# Design review of an antibody Fv against a secreted protein

The starting design was an antibody Fv lying across a mostly helical face of its target, identified only as a secreted protein and possibly a single domain of it. All structures and binding outcomes here were computed predictions, not laboratory measurements.

Target sequence: MQTASALARPAHAQRTVDLEAEMAYWRQAHANGRLGRHGFSDYASLLKMGYDVYLAYPRATEAQLYRVLQESYHHLAPSLAVPWDEARWLVRHAWHHLQQSGRSH

Starting design: VH: EVQLVQSGAEVKKPGESLKISCKGSGYSFILYYVGWVRQMPGKGLEWMGIIDPEFDKTRYSPSFQGQVTISADKSITTAYLQWSSLKASDTAMYYCARTSNLLIFDYWGQGTLVTVSS VL: DIVMTQTPLSSPVTLGQPASISCRSSQSLQLVPGINMLSWLQQRPGQPPRLLIYDASTRASGVPDRFSGSGAGTDFTLKISRVEAEDVGVYYCMQQLKLPITFGGGTKVEIK

Numbering runs sequentially along each chain, without an antibody numbering scheme. In CDR-H2, heavy-chain Asp52 and Glu54 formed salt bridges with target Lys48. CDR-H1 lay against target Leu19 and Glu20, while CDR-H3 reached target Met49, Asp52 and Tyr57. The light chain also touched Tyr57 and covered the target's surface from Gln64 to His75.

## 1. Light-chain K98R

Light-chain Lys98, in CDR-L3, formed a salt bridge with target Glu71. K98R was predicted to leave an about equally good binder and was not kept. Arginine preserved the bridge and rested against target His75, but the pose shifted and light-chain Leu97 lost its backbone hydrogen bond to that histidine. The gains and losses may have cancelled.

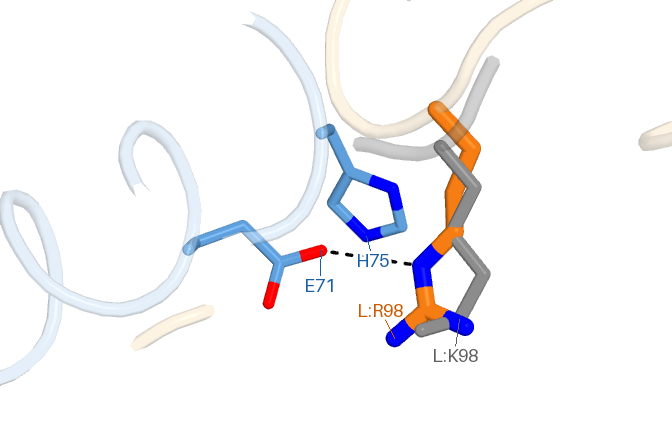
Light-chain K98R beside target Glu71 and His75, with the old side chain gray, the new one orange and target residues blue. Here and below, any dashes link polar atoms that lie close in one sampled model; the description keeps to bonds found in a majority of the models.

## 2. Heavy-chain L31F

Heavy-chain Leu31, in CDR-H1, lay against target Leu19. With L31F, the modelled hold was neither tighter nor looser, so leucine stayed. The larger ring also reached target Glu20, Met23 and Lys48, while heavy-chain Ser28 lost its hydrogen bond to Glu20. Covering more surface here brought no evident benefit.

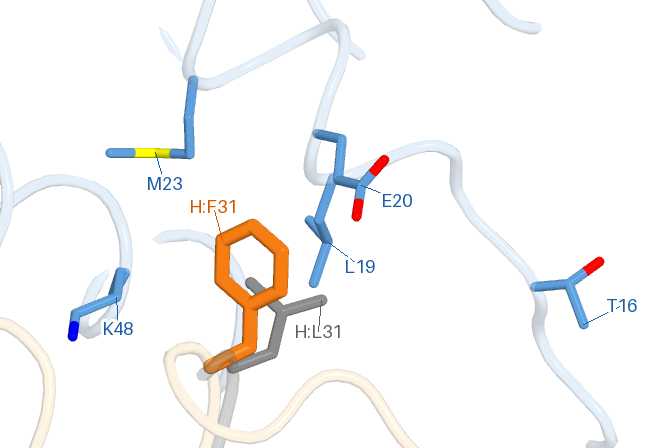
Heavy-chain L31F with target Thr16, Leu19, Glu20, Met23 and Lys48.

## 3. Heavy-chain Y27I + F55M + R98L + light-chain L31K

Heavy-chain Phe55 touched target Ser41 and Ala44, and light-chain Leu31 touched target Val68 and Glu71. Heavy-chain Tyr27 and Arg98 had no lasting target contact. The prediction placed this variant far below the running best. It yielded no reliable pose, so contacts could not explain the drop or tie it to any one edit.

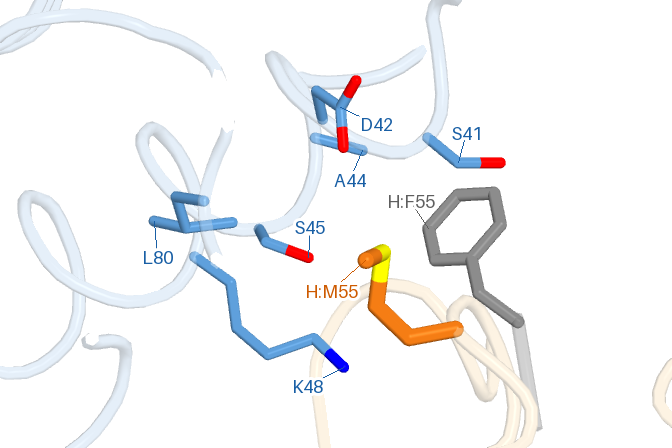
Heavy-chain F55M with target residues including Ser41, Asp42, Ala44 and Lys48.

## 4. Heavy-chain L31S + light-chain P33H + L97H + K98T

Heavy-chain Leu31 touched target Leu19. Light-chain Pro33 and Leu97 made backbone hydrogen bonds to target Gln64 and His75, respectively, and light-chain Leu97 and Lys98 both met target Glu71. The computed effect on binding was strongly unfavorable, and the edits were dropped. The binder could not be placed with confidence. Losing nonpolar contacts along with a salt bridge was a plausible but unconfirmed cause.

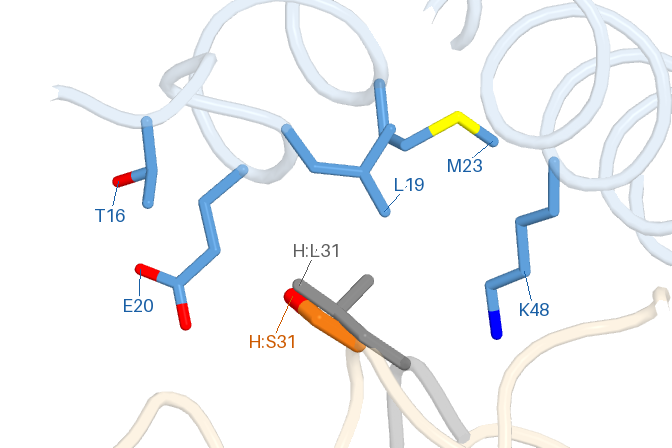
Heavy-chain L31S with target Thr16, Leu19, Glu20, Met23 and Lys48.

## 5. Heavy-chain S28G + R59N + R98H + light-chain L31F

Heavy-chain Ser28 hydrogen-bonded to target Glu20, and heavy-chain Arg59 to the backbone of target His75. Heavy-chain Arg98 had no regular target partner, and light-chain Leu31 touched target Val68 and Glu71. The combination was predicted to be strongly destabilizing for binding.

In a shifted pose, both hydrogen bonds disappeared and CDR-L1 let go of target Gln64, although the new phenylalanine reached His75. Heavy-chain Arg98, also replaced in variant 3, may support the base of CDR-H3, but its role was not isolated.

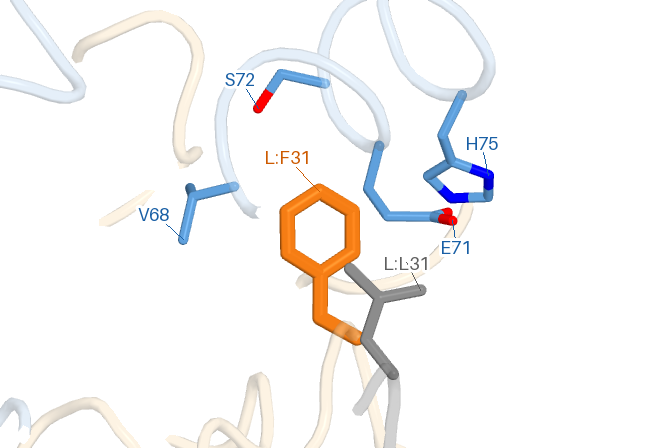
Light-chain L31F with target Val68, Glu71, Ser72 and His75, the old binder overlaid on the new pose.

## 6. Heavy-chain S28G

Heavy-chain Ser28, in CDR-H1, sat against target Glu20 and hydrogen-bonded to it. With S28G alone, the binder was expected to bind about equally well, and serine stayed. Glycine only grazed target Thr16 and Glu20. The hydrogen bond therefore seemed dispensable, and its loss alone was unlikely to explain variant 5.

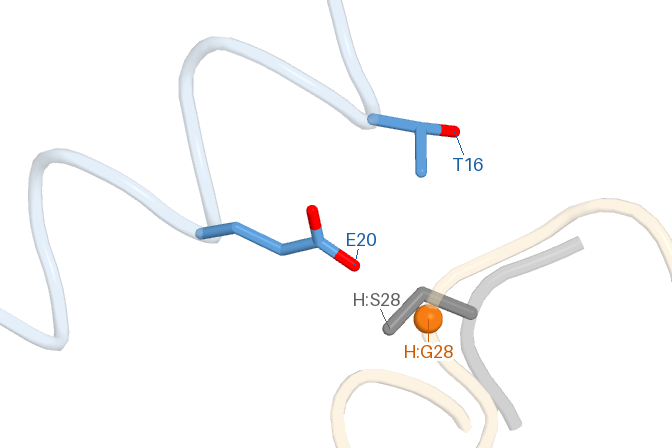
Heavy-chain S28G with target Thr16 and Glu20.

## 7. Heavy-chain Y27R

Heavy-chain Tyr27, in CDR-H1, made no consistent contact with the target. Y27R left a weaker predicted binder and was discarded. Arginine formed a salt bridge with target Glu20, while heavy-chain Ser28 lost its bond there. Since that bond had seemed dispensable, a likelier cost was the loss of an aromatic ring that helped shape the loop.

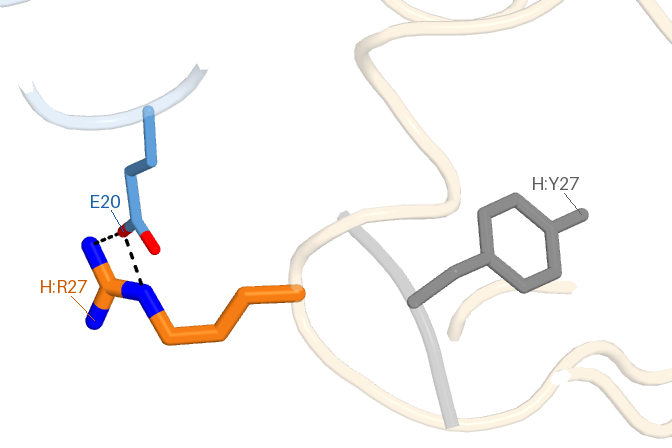
Heavy-chain Y27R with target Glu20, the old binder overlaid on the new pose.

## 8. Light-chain L31D

Light-chain Leu31, in CDR-L1, rested on target Val68 and Glu71. After L31D, the predicted hold was about the same, and the edit was not kept. Aspartate still touched Val68 and gained a backbone hydrogen bond to target Arg67, but put its negative charge near Glu71. The pose shifted and light-chain Lys98 lost its salt bridge. New contacts, including a hydrogen bond from light-chain Asp55 to target Tyr57, may have compensated.

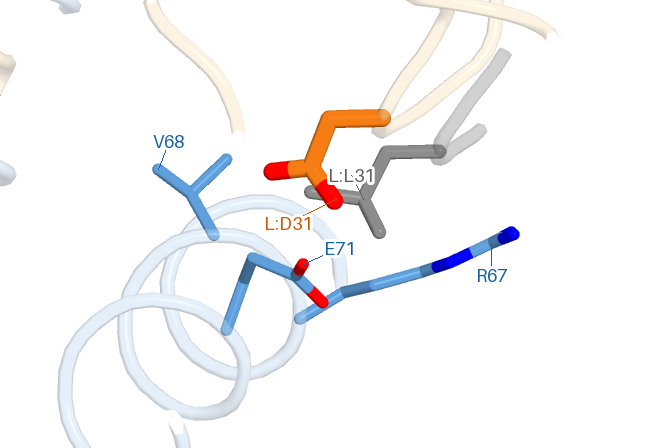
Light-chain L31D with target Arg67, Val68 and Glu71.

## 9. Heavy-chain E54D

Heavy-chain Glu54, in CDR-H2, formed salt bridges with target Arg27 and Lys48. The prediction put E54D level with the running best, which stood. The shorter aspartate kept Lys48 but no longer reached Arg27, suggesting that the Arg27 bridge contributed little.

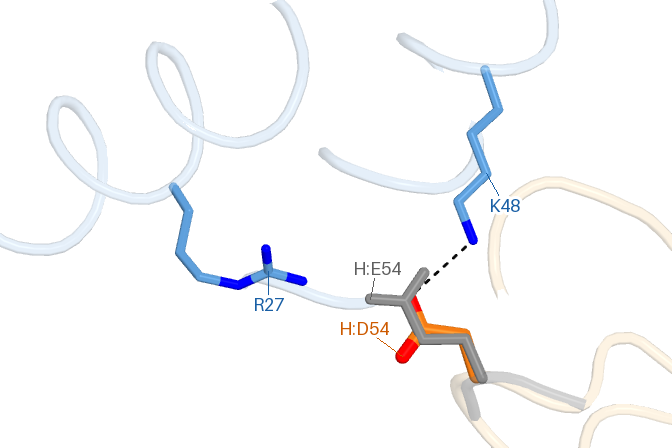
Heavy-chain E54D with target Arg27 and Lys48.

## 10. Light-chain M37K

Light-chain Met37, in CDR-L1, only brushed target Tyr57. The computed effect of M37K on binding was favorable, and this variant became the running best. Lysine hydrogen-bonded to Tyr57, and light-chain Asp55 gained both packing and a hydrogen bond with the same residue. Unlike methionine, lysine has a side-chain donor suited to a tyrosine hydroxyl, and it may have organized a small polar network around this target loop.

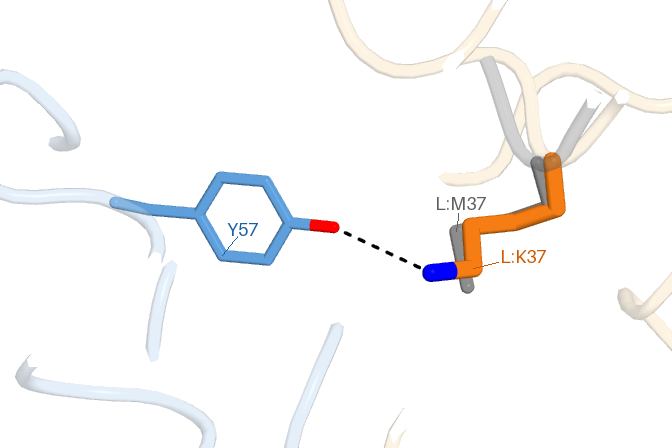
Light-chain M37K with target Tyr57.

## 11. Heavy-chain T58I

Heavy-chain Thr58, in CDR-H2, had no lasting contact with the target. T58I was predicted to be neutral for binding and was not kept. Isoleucine did not engage the target either, and new packing elsewhere, against target Lys48 and Leu76, made no apparent difference.

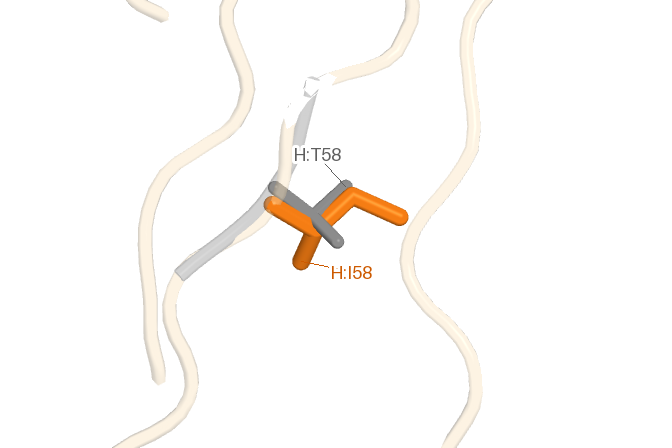
Heavy-chain T58I, with no target residue near enough to draw.

## 12. Heavy-chain S100N

Heavy-chain Ser100, in CDR-H3, lay against target Asp52. With S100N, the binder was expected to bind better, and the edit joined the running best.

Asparagine still touched Asp52, so the visible changes lay elsewhere. Heavy-chain Asn101 traded packing against Asp52 for target Lys48, heavy-chain Leu102 left target Tyr57, and heavy-chain Arg59 moved its hydrogen bond from the backbone of target His75 to that of Leu76. The larger amide may have reseated the loop, though no single contact explained the gain.

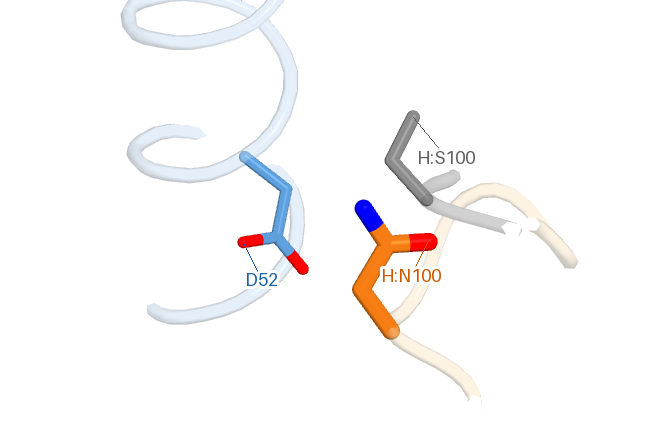
Heavy-chain S100N with target Asp52.

## 13. Light-chain D55N

Light-chain Asp55, in CDR-L2, hydrogen-bonded to target Tyr57. D55N left a much weaker predicted binder, so aspartate stayed. Asparagine touched the tyrosine without bonding to it, the pose shifted, and several rearrangements from variant 12 reversed. Because these side chains are similar in size, the carboxylate probably mattered, as a stronger hydrogen-bond acceptor and perhaps as a charge partner for light-chain Lys37.

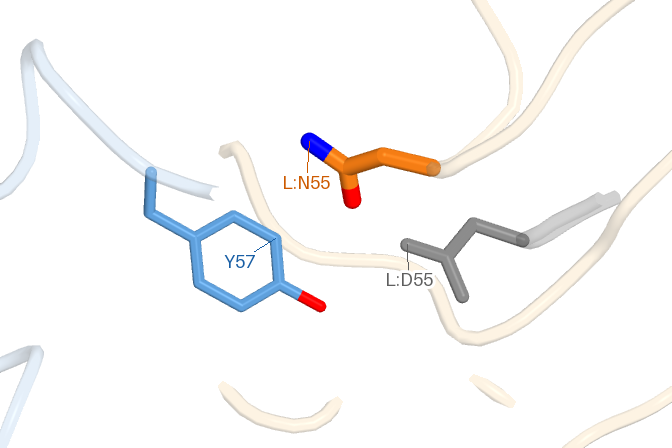
Light-chain D55N with target Tyr57.

## 14. Heavy-chain K57N + N101G + light-chain V32I + T58N

Heavy-chain Lys57 formed a salt bridge with target Asp42, while heavy-chain Asn101 touched target Lys48 and Met49 and hydrogen-bonded to target Asp52. Light-chain Val32 met target Arg67, Val68 and Glu71, and light-chain Thr58 had no regular partner. The modelled hold was neither tighter nor looser, and none of the edits was kept.

The pose shifted. Heavy-chain Asn57 touched target Pro78, and light-chain Ile32 met target Gln64 and Val68. Heavy-chain Gly101 retained the backbone bond to target Asp52 and added one to Ser72, possibly offsetting the lost side-chain contacts.

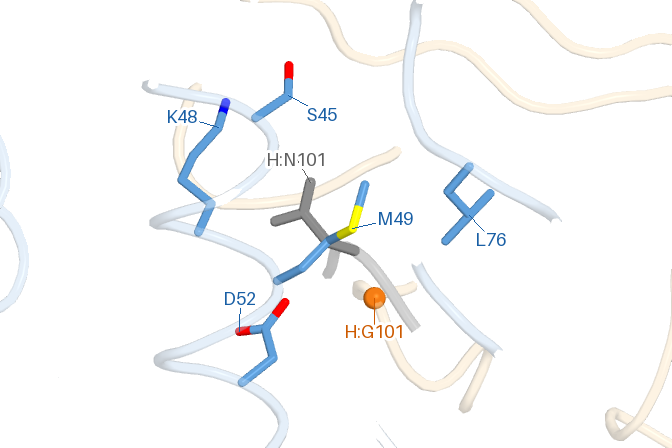
Heavy-chain N101G with target Ser45, Lys48, Met49, Asp52 and Leu76.

## 15. Heavy-chain T58I

Heavy-chain Thr58 still lacked a target partner in the design carrying heavy-chain S100N. The prediction again placed T58I level with the running best, and threonine stayed. No contacts changed, consistent with a position outside the binding surface.

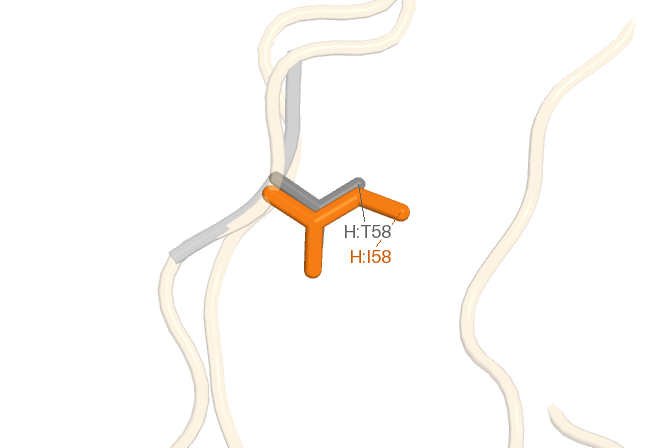
Heavy-chain T58I, with no target residue within drawing distance.

## 16. Heavy-chain D56S + T58I + T99V + light-chain K98Q

Heavy-chain Asp56 and Thr58, in CDR-H2, and Thr99, in CDR-H3, made no sustained target contact. Light-chain Lys98 by then rested on target His75. The computed effect on binding was favorable, and all four edits entered the running best.

The new heavy-chain residues did not engage the target, and the glutamine only skimmed target His75 and Leu76. Packing against target Asp52 passed from heavy-chain Asn100 to Asn101. These contacts did not explain the gain. T58I alone had been neutral, but no individual edit could be credited.

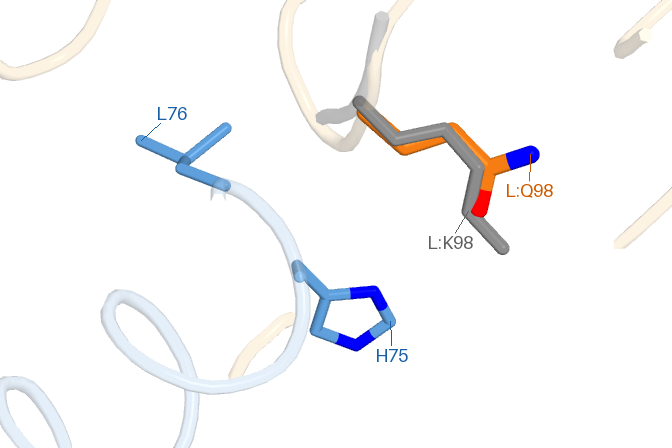
Light-chain K98Q with target His75 and Leu76.

## 17. Heavy-chain R59Y + light-chain L31Y + D55F + L97Q

Heavy-chain Arg59 hydrogen-bonded to the backbone of target Leu76, and light-chain Asp55 to target Tyr57. Light-chain Leu31 and Leu97 touched target Glu71 and His75, respectively. The set was predicted to be strongly destabilizing for binding and was dropped.

The pose shifted, both hydrogen bonds vanished, and light-chain Gln97 scarcely reached His75. Heavy-chain Lys57 also lost its salt bridge, although light-chain Tyr31 gained hydrogen bonds to target Val68 and Ser72. Given variant 13, removing the Asp55 carboxylate probably contributed.

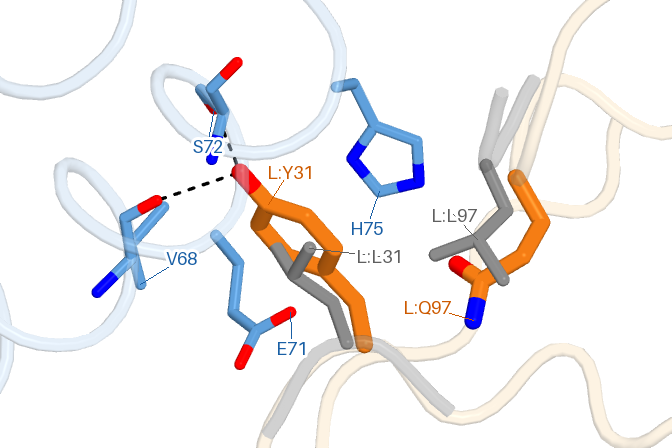
Light-chain L31Y + L97Q with target Val68, Glu71, Ser72 and His75.

## 18. Heavy-chain I30T + N100D + N101G + light-chain V32I

Heavy-chain Ile30 made a backbone hydrogen bond to target Lys48. Heavy-chain Asn100 grazed target Asp52, while neighboring Asn101 bonded to it and touched target Lys48 and Met49. Light-chain Val32 met target Arg67, Val68 and Glu71. With these edits, the binder was expected to bind worse, and the running best stood.

Heavy-chain Thr30 and Gly101 kept their backbone bonds, and light-chain Ile32 lost Glu71. Heavy-chain Asp100 placed a negative charge beside target Asp52. That repulsion was a likely cause, since N101G and V32I had been tolerated within variant 14, but N100D was never tested alone.

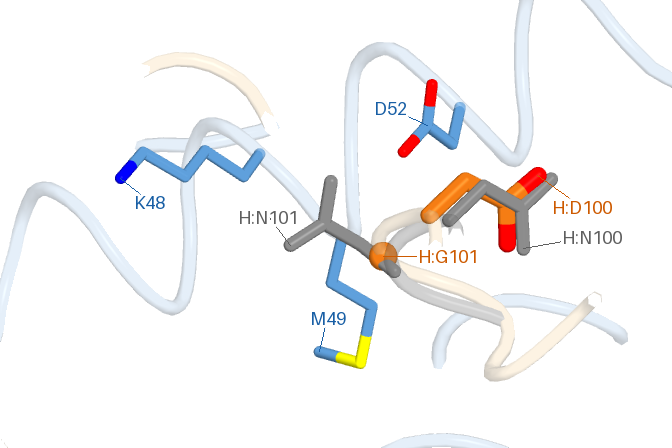
Heavy-chain N100D + N101G with target Lys48, Met49 and Asp52.

## The final design and what the predictions favored

Variant 16 was the overall best, with a confidently modelled interface and far better predicted binding than the start. It carried heavy-chain D56S + T58I + T99V + S100N and light-chain M37K + K98Q.

Final design: VH: EVQLVQSGAEVKKPGESLKISCKGSGYSFILYYVGWVRQMPGKGLEWMGIIDPEFSKIRYSPSFQGQVTISADKSITTAYLQWSSLKASDTAMYYCARVNNLLIFDYWGQGTLVTVSS VL: DIVMTQTPLSSPVTLGQPASISCRSSQSLQLVPGINKLSWLQQRPGQPPRLLIYDASTRASGVPDRFSGSGAGTDFTLKISRVEAEDVGVYYCMQQLQLPITFGGGTKVEIK

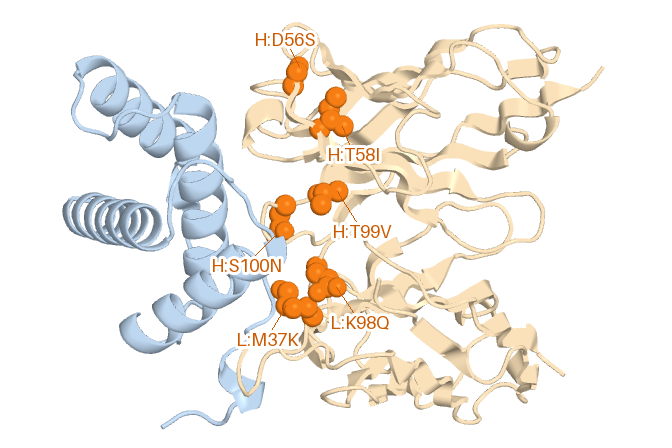
The whole final complex, with the target pale blue, the binder pale orange and side chains that differ from the start as orange spheres.

The predictions most clearly favored polar partners for target Tyr57: lysine at light-chain 37 and aspartate at light-chain 55, where even asparagine was costly. Beside target Asp52, they preferred a neutral amide to serine at heavy-chain 100. Target Lys48 remained paired with acids at heavy-chain 52 and 54, with either glutamate or aspartate serving at 54. Nonpolar side chains completed the modelled interface, including heavy-chain Phe55, Leu102 and Leu103 and light-chain Val32, Ile35 and Leu97.

The predictions argued against removing the light-chain Asp55 carboxylate, putting arginine at heavy-chain 27 and, less certainly, placing an acid at heavy-chain 100. They also suggested keeping heavy-chain Arg59 and Arg98, although these were replaced only in combinations. Extra bulk at heavy-chain 31 earned nothing, and overall the predictions favored well-matched polar groups around target Tyr57 and Asp52 over simply adding contacts.